Mutating a minibinder against a cyanobacterial DNA polymerase subunit beta

The surface covered by the binder in this study lay on DNA polymerase subunit beta from Cyanobacteriota. It took in the target's N-terminal strand, the helices that follow it, and a strand and loop near the C-terminus, offering a mixture of backbone groups and aromatic, aliphatic and charged side chains.

Target sequence: MTTEISDRTSNESHYRQIYHRLGTTPEQLAQFCQRWQIVELSLFGSILRDDFNMNSDVDLLVTFKPNHSWGLEFIQMREQLSTLFNRPVDLMTRQSIINSPNILRRENILDSAEVIYVQKLEFILSQES

Starting minibinder, 63 residues: NEEEIEEKIKRIAERLVEELKKEYEGKKRMFVWVNVKLKGEKYLIQFAIDESGEVTPIWWAKQ

The two are predicted to dock like this:
Amino acid sequence: MTTEISDRTSNESHYRQIYHRLGTTPEQLAQFCQRWQIVELSLFGSILRDDFNMNSDVDLLVTFKPNHSWGLEFIQMREQLSTLFNRPVDLMTRQSIINSPNILRRENILDSAEVIYVQKLEFILSQES
Amino acid sequence: NEEEIEEKIKRIAERLVEELKKEYEGKKRMFVWVNVKLKGEKYLIQFAIDESGEVTPIWWAKQ
Repeated sequence: MTTEISDRTSNESHYRQIYHRLGTTPEQLAQFCQRWQIVELSLFGSILRDDFNMNSDVDLLVTFKPNHSWGLEFIQMREQLSTLFNRPVDLMTRQSIINSPNILRRENILDSAEVIYVQKLEFILSQES
Repeated sequence: NEEEIEEKIKRIAERLVEELKKEYEGKKRMFVWVNVKLKGEKYLIQFAIDESGEVTPIWWAKQ
């Protein structure tokens, strides 16, 4: 069961645009990230700009839980994201961009990226009243 | 009942807005997910944060 709790704000308009472009739901995105032990997922590239269109790819930066490494599964993960978004996906780790020798590209990507998934620690209310 | 739960979730979200504002500096947009446990059940609340540091709760779901 899901319920929206926000009014019309600039944040709500941007949120709706992003998920409209992604073509998925927040629930499906969160489930994917939890399954693949993703701690942070970010968009960059044309999906954040006005020239985004039906032929555009989805460009993603990903960070996994510490001491986690995906070998061939990285290809599977990218393919599953492509199915989820119904678009080709370009999936890169944040670390691979940090390690890139191309300083201008590295800075442009990291400065423009918008985090679309990061999970905070659980907040627990022990008392009801 | 579900109406009571929704009201409690909305109040929790309002408090979390202030906590998230303290934790996140403006300048970048992001979506943040917060896990909440209420009466032994797990819930998830999503927030949008803009460049000015404004935090807006977007929706919630029972996990």

All structures and mutation effects here came from calculations on the interface, with nothing measured in the laboratory. Each round made one mutation in the binder and compared it with the running best, initially the starting design.

Round 1 introduced p.Trp33Phe in the binder's first strand, and it was predicted to be helpful. The starting design could not be placed reliably on the target. Now Phe33 rested against target Pro26, Ala30 and Tyr117, and its backbone hydrogen-bonded to the backbones of target Val118 and Lys120. The smaller ring probably fitted a hydrophobic patch too tight for tryptophan. This variant became the running best.

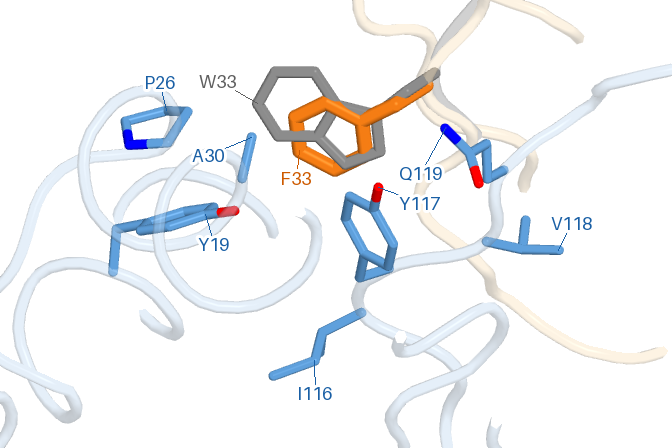
The p.Trp33Phe site, with the old side chain in gray, the new one in orange, and target residues including Pro26, Ala30 and Tyr117 in blue. These views use one predicted model apiece and draw its polar contacts as dashes; the text counts only contacts that most of the models share.

In round 2, p.Arg29Met, in the loop before that strand, was computed to be unfavorable. Arg29 had hydrogen-bonded to target His14 and lain against target Glu114, whereas the mutant had no dependable placement. Methionine is long but uncharged, and presumably could not replace arginine's polar tip. Arg29 stayed.

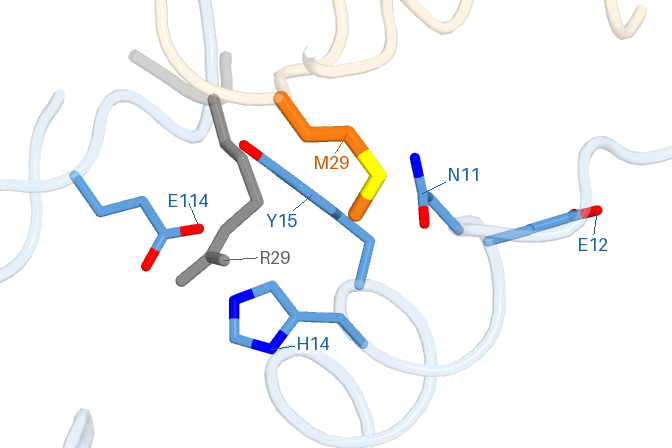
Binder p.Arg29Met beside target Asn11, His14 and Glu114.

Round 3 tested p.Phe33Ser, which was predicted to be harmful. Without the ring that had met target Pro26, Ala30 and Tyr117, the binder's position became uncertain. Serine was likely too small and polar to cover that patch, and Phe33 was retained.

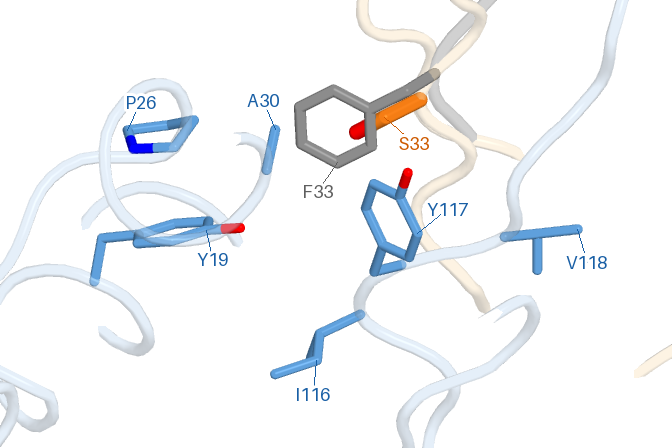
The p.Phe33Ser site with target Pro26, Ala30 and Tyr117.

For round 4, the first-strand mutation p.Val34Asp was computed to be strongly unfavorable. Valine had touched target Lys120 and Phe123, but aspartate gave no convincing complex and was dropped. A nearby lysine does not guarantee a useful salt bridge: the cost of burying a charge, along with aspartate's poor fit to strands, may have outweighed any attraction.

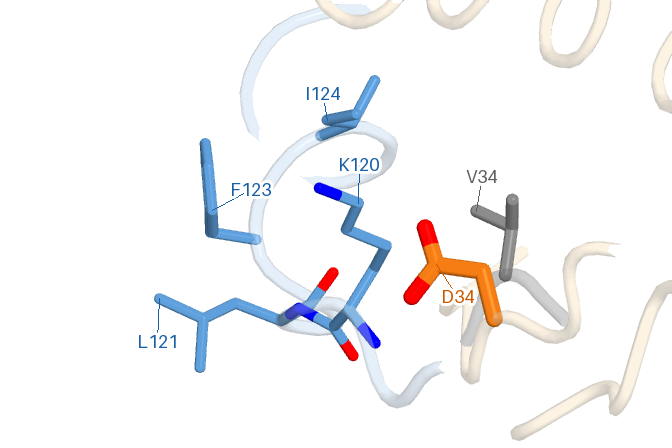
Binder p.Val34Asp near target Lys120 and Phe123.

Round 5 brought p.Arg29Pro, predicted to be harmful. Arginine's contacts with target His14 and Glu114 gave way to an unsettled binding mode. Proline donates no hydrogen bond and constrains the loop, either of which might have mattered. The running best was unchanged.

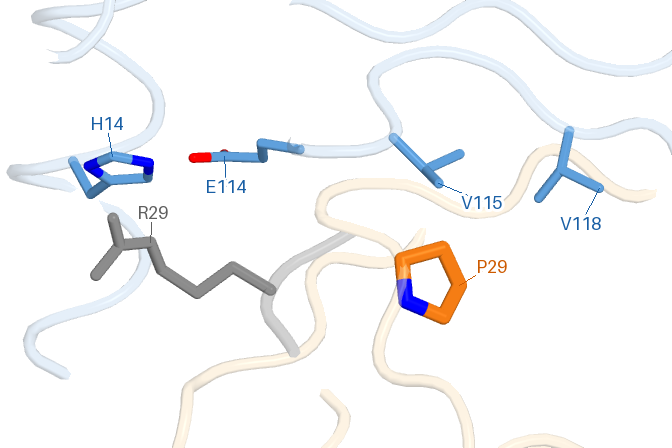
The p.Arg29Pro variant laid onto the earlier design's pose, with target His14, Glu114, Val115 and Val118.

In round 6, p.Ala61Gln in the third strand was computed to be unfavorable. Alanine had sat against target Thr2, and the glutamine variant could not be positioned with confidence. Crowding was possible, though the contacts did not establish a cause. Ala61 remained.

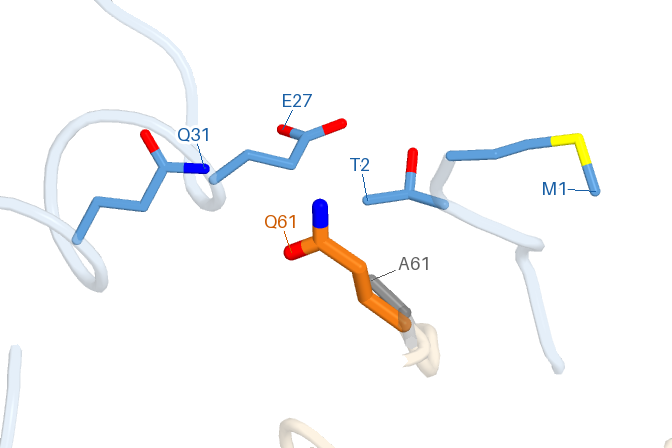
The p.Ala61Gln site with target Met1, Thr2, Glu27 and Gln31.

Round 7 made p.Phe31Leu in the first strand, a mutation predicted to be harmful. Phe31 had nestled among target Tyr15, Ile18, Tyr19 and Ile116, while its backbone paired with target Val115 and Val118. Leucine yielded no trustworthy arrangement and was set aside, suggesting that hydrophobicity alone was not enough here.

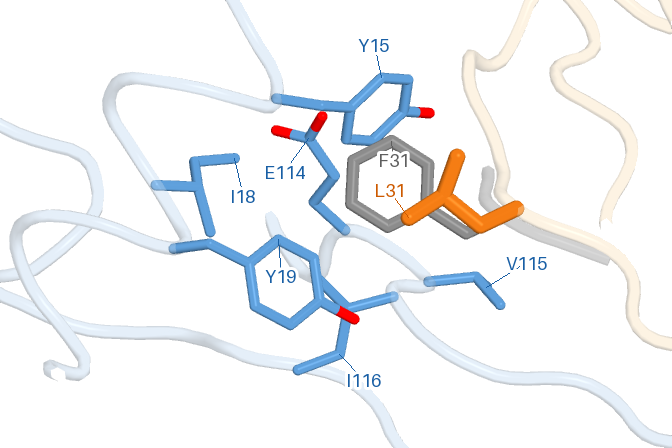
Binder p.Phe31Leu among target Tyr15, Ile18, Tyr19 and Ile116.

At the same position, round 8 tried p.Phe31Ile, which was computed to be unfavorable. Isoleucine suits strands, yet the binder again lacked a clear placement. Taken with leucine, this implied that the pocket lined by target Tyr15 and Tyr19 preferred a larger, flat aromatic ring. Phe31 was kept.

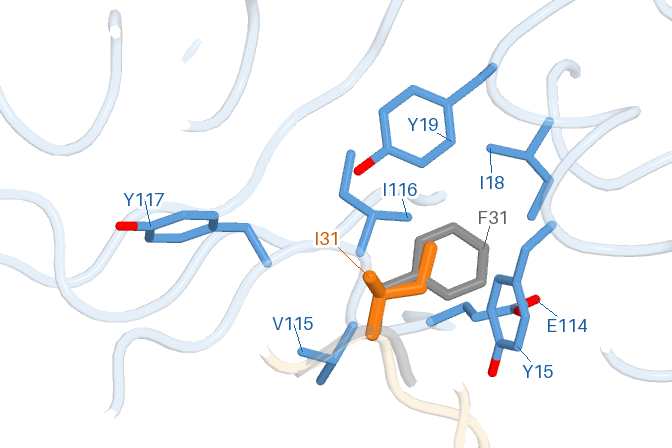
The p.Phe31Ile site with target Tyr15, Ile18, Tyr19 and Ile116.

In round 9, p.Val34Leu was predicted to be harmful. Leucine preserved valine's contact with target Lys120 but lost the one with Phe123, while binder Ile12 newly reached target Glu128. Since aspartate had also fared poorly, valine's compact, nonpolar, beta-branched shape seemed to suit this strand position, and it stayed.

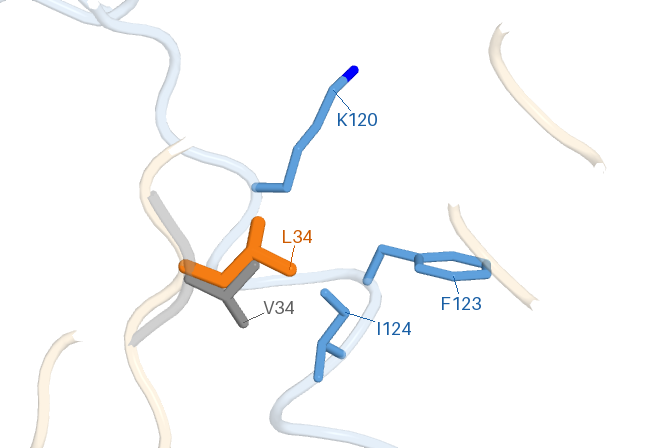
Binder p.Val34Leu beside target Lys120, Phe123 and Ile124.

Round 10 placed p.Asn35Pro in the first strand, and it was computed to be strongly favorable. Asparagine had only grazed target Gln34 and Gln119. Proline pressed against target Gln119, Leu121 and Glu122, and its backbone hydrogen-bonded to that of target Phe123. Elsewhere, binder Phe31 gained contact with target His14, binder Ile58 met target Glu12, and binder Glu54 formed a backbone hydrogen bond to target Asn11. In exchange, binder Phe31 lost its backbone bond to target Val118, and binder Gln46 left target Pro26.

Proline often disrupts strands because it lacks an amide hydrogen, but its carbonyl can still accept a bond. Here its rigid ring may have shaped the chain to follow the target's loop. The running best now carried Phe33 and Pro35.

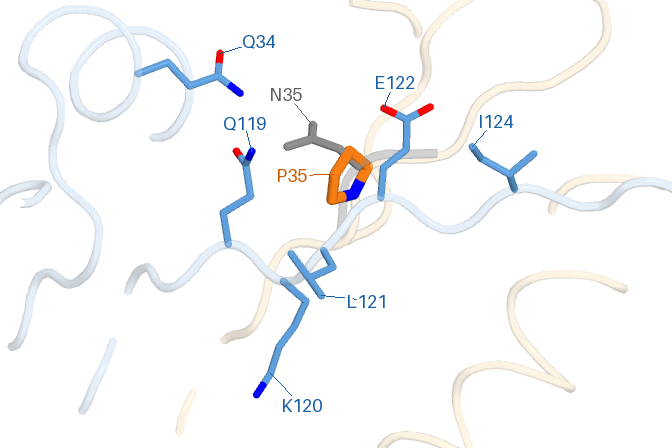
The p.Asn35Pro site with target Gln34, Gln119, Leu121 and Glu122.

Round 11 moved to the binder's helix with p.Glu19Lys, predicted to be harmless but of no clear benefit. Glutamate had made no lasting contact, whereas lysine leaned on target Phe123. A touch from such a flexible side chain apparently added little, and the mutation was not carried forward.

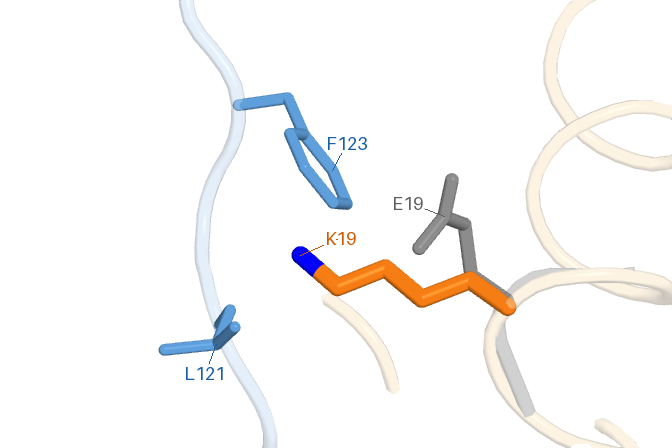
Binder p.Glu19Lys near target Leu121 and Phe123.

In round 12, p.Ile45Glu in the second strand was predicted to be very harmful. Ile45 had not engaged the target consistently, yet replacing it left no reliable complex. Interface contacts did not explain this; a charge may have disturbed the binder's own hydrophobic core. Ile45 was retained.

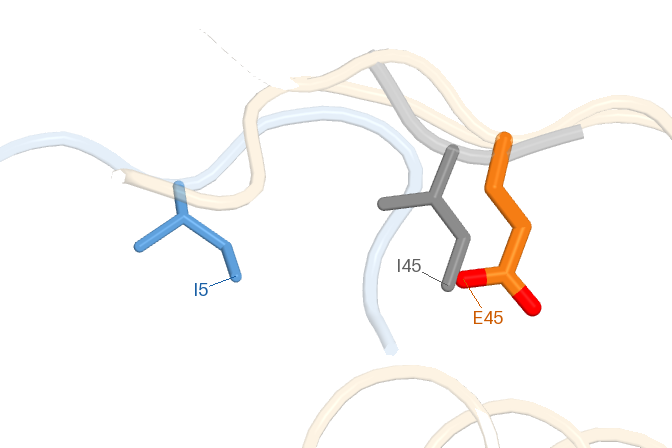
The p.Ile45Glu site with target Ile5.

Round 13 examined p.Phe33His, computed to be strongly unfavorable. Phenylalanine's seat on target Pro26, Ala30 and Tyr117 gave way to an uncertain placement, and the variant was discarded. Histidine is aromatic but much more polar, so the patch seemed to need a nonpolar ring.

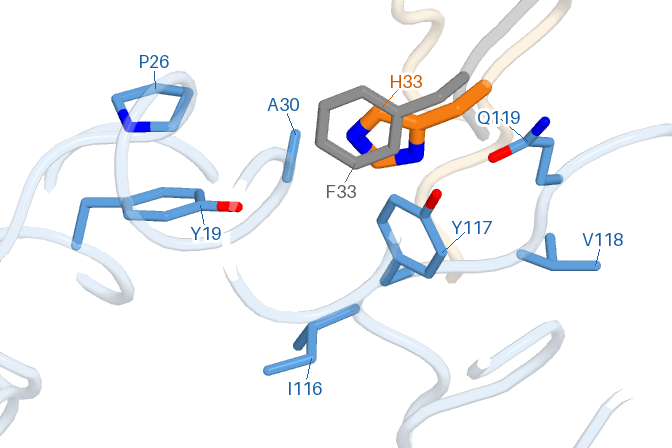
Binder p.Phe33His facing target Pro26, Ala30 and Tyr117.

With p.Arg29Lys, round 14 produced a variant predicted to be very harmful. In the running best, Arg29 now hydrogen-bonded to target Asn11. Lysine lost that bond while still touching target His14 and Glu114. Binder Phe31, Gln46 and Ile58 also lost interactions with target His14, Tyr15 and Glu12, respectively, although binder Trp59 gained contact with target Thr2 and binder Trp60 paired with the backbone of target Thr3. Positive charge alone appeared insufficient, and arginine's broad hydrogen-bonding tip may have held this region in place. Arg29 stayed.

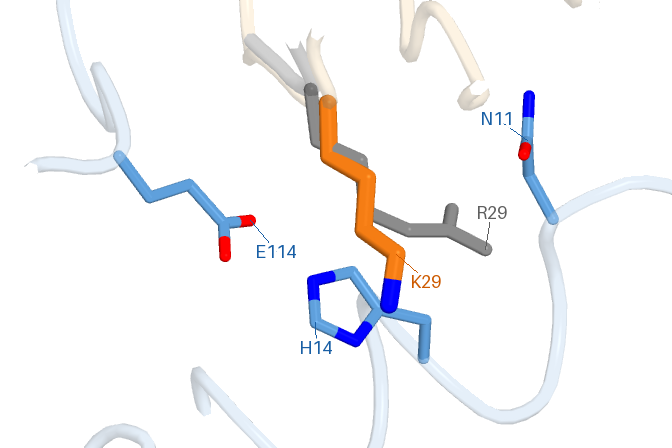
The p.Arg29Lys site with target Asn11, His14 and Glu114.

Round 15 put p.Gln46Met in the second strand, and it was predicted to be helpful. Glutamine had hydrogen-bonded to target Tyr15 and Tyr19 and rested on Tyr15. Methionine gave up those bonds but lay against both tyrosines and target Pro26. Hydrogen bonds must compete with water, so broader nonpolar contact was plausibly worth more here. Met46 joined the running best.

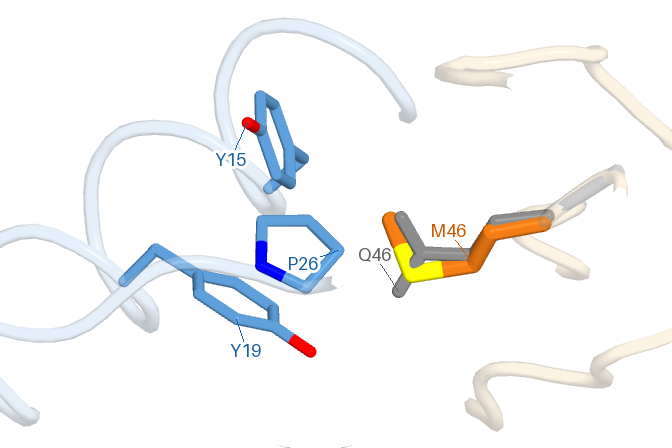
Binder p.Gln46Met beside target Tyr15, Tyr19 and Pro26.

Round 16 applied p.Arg29Pro to this updated design, where it was computed to be strongly unfavorable. Proline touched target Val115 and Val118 instead of arginine's partners Asn11, His14 and Glu114. Binder Met30 moved from target Val115 to His14, Ile18 and Glu114, binder Lys28 lost its hydrogen bond to the backbone of target Leu110, and binder Phe31 left target His14. The loop appeared to have slipped without its arginine anchor, and the mutation was rejected.

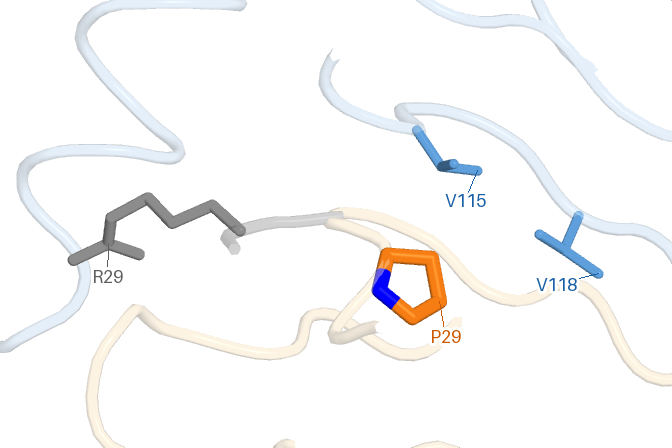
The p.Arg29Pro site, with the old binder laid onto the new pose near target Val115 and Val118.

In round 17, p.Phe33Lys was predicted to be very harmful. Where phenylalanine had covered target Pro26, Ala30 and Tyr117, lysine left the binder without a credible placement. Its charged tip probably suited that nonpolar surface poorly, and Phe33 remained.

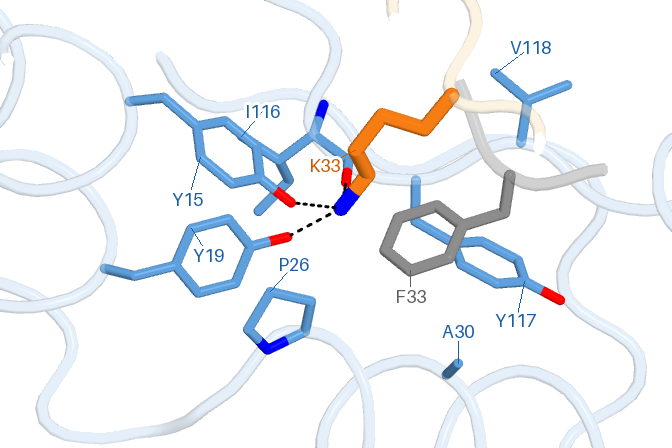
Binder p.Phe33Lys with target Pro26, Ala30 and Tyr117.

The best design overall combined p.Trp33Phe, p.Asn35Pro and p.Gln46Met. It was computed to be far more favorable than the start, and its interface was modelled with confidence.

Final sequence: NEEEIEEKIKRIAERLVEELKKEYEGKKRMFVFVPVKLKGEKYLIMFAIDESGEVTPIWWAKQ

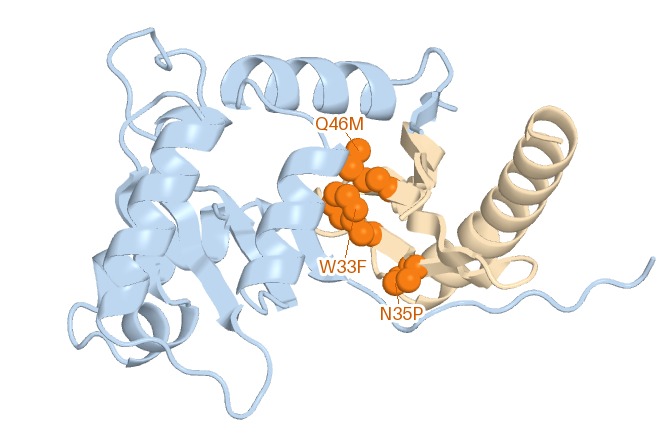
The whole final complex, with the target in pale blue, the binder in pale orange, and side chains that differ from the start as orange spheres.

For this target, the predictions favored a binder whose first strand hydrogen-bonded to the backbone of target Val115, Val118, Lys120 and Phe123, while its third strand paired with the target's N-terminus. Along the first strand, they favored phenylalanine at binder position 31, against target His14, Tyr15, Ile18 and Ile116, and at position 33, against target Pro26, Ala30 and Tyr117, followed by compact valine at 34 and rigid proline at 35. They also preferred methionine at binder position 46, across the target's Tyr15 and Tyr19, and arginine at 29, beside target Asn11, His14 and Glu114.

The substitutions to avoid in the binder, by the same predictions, were aliphatic side chains at 31, polar, charged or oversized ones at 33, aspartate or leucine at 34, glutamate at 45, glutamine at 61, and every replacement tried for Arg29, even lysine.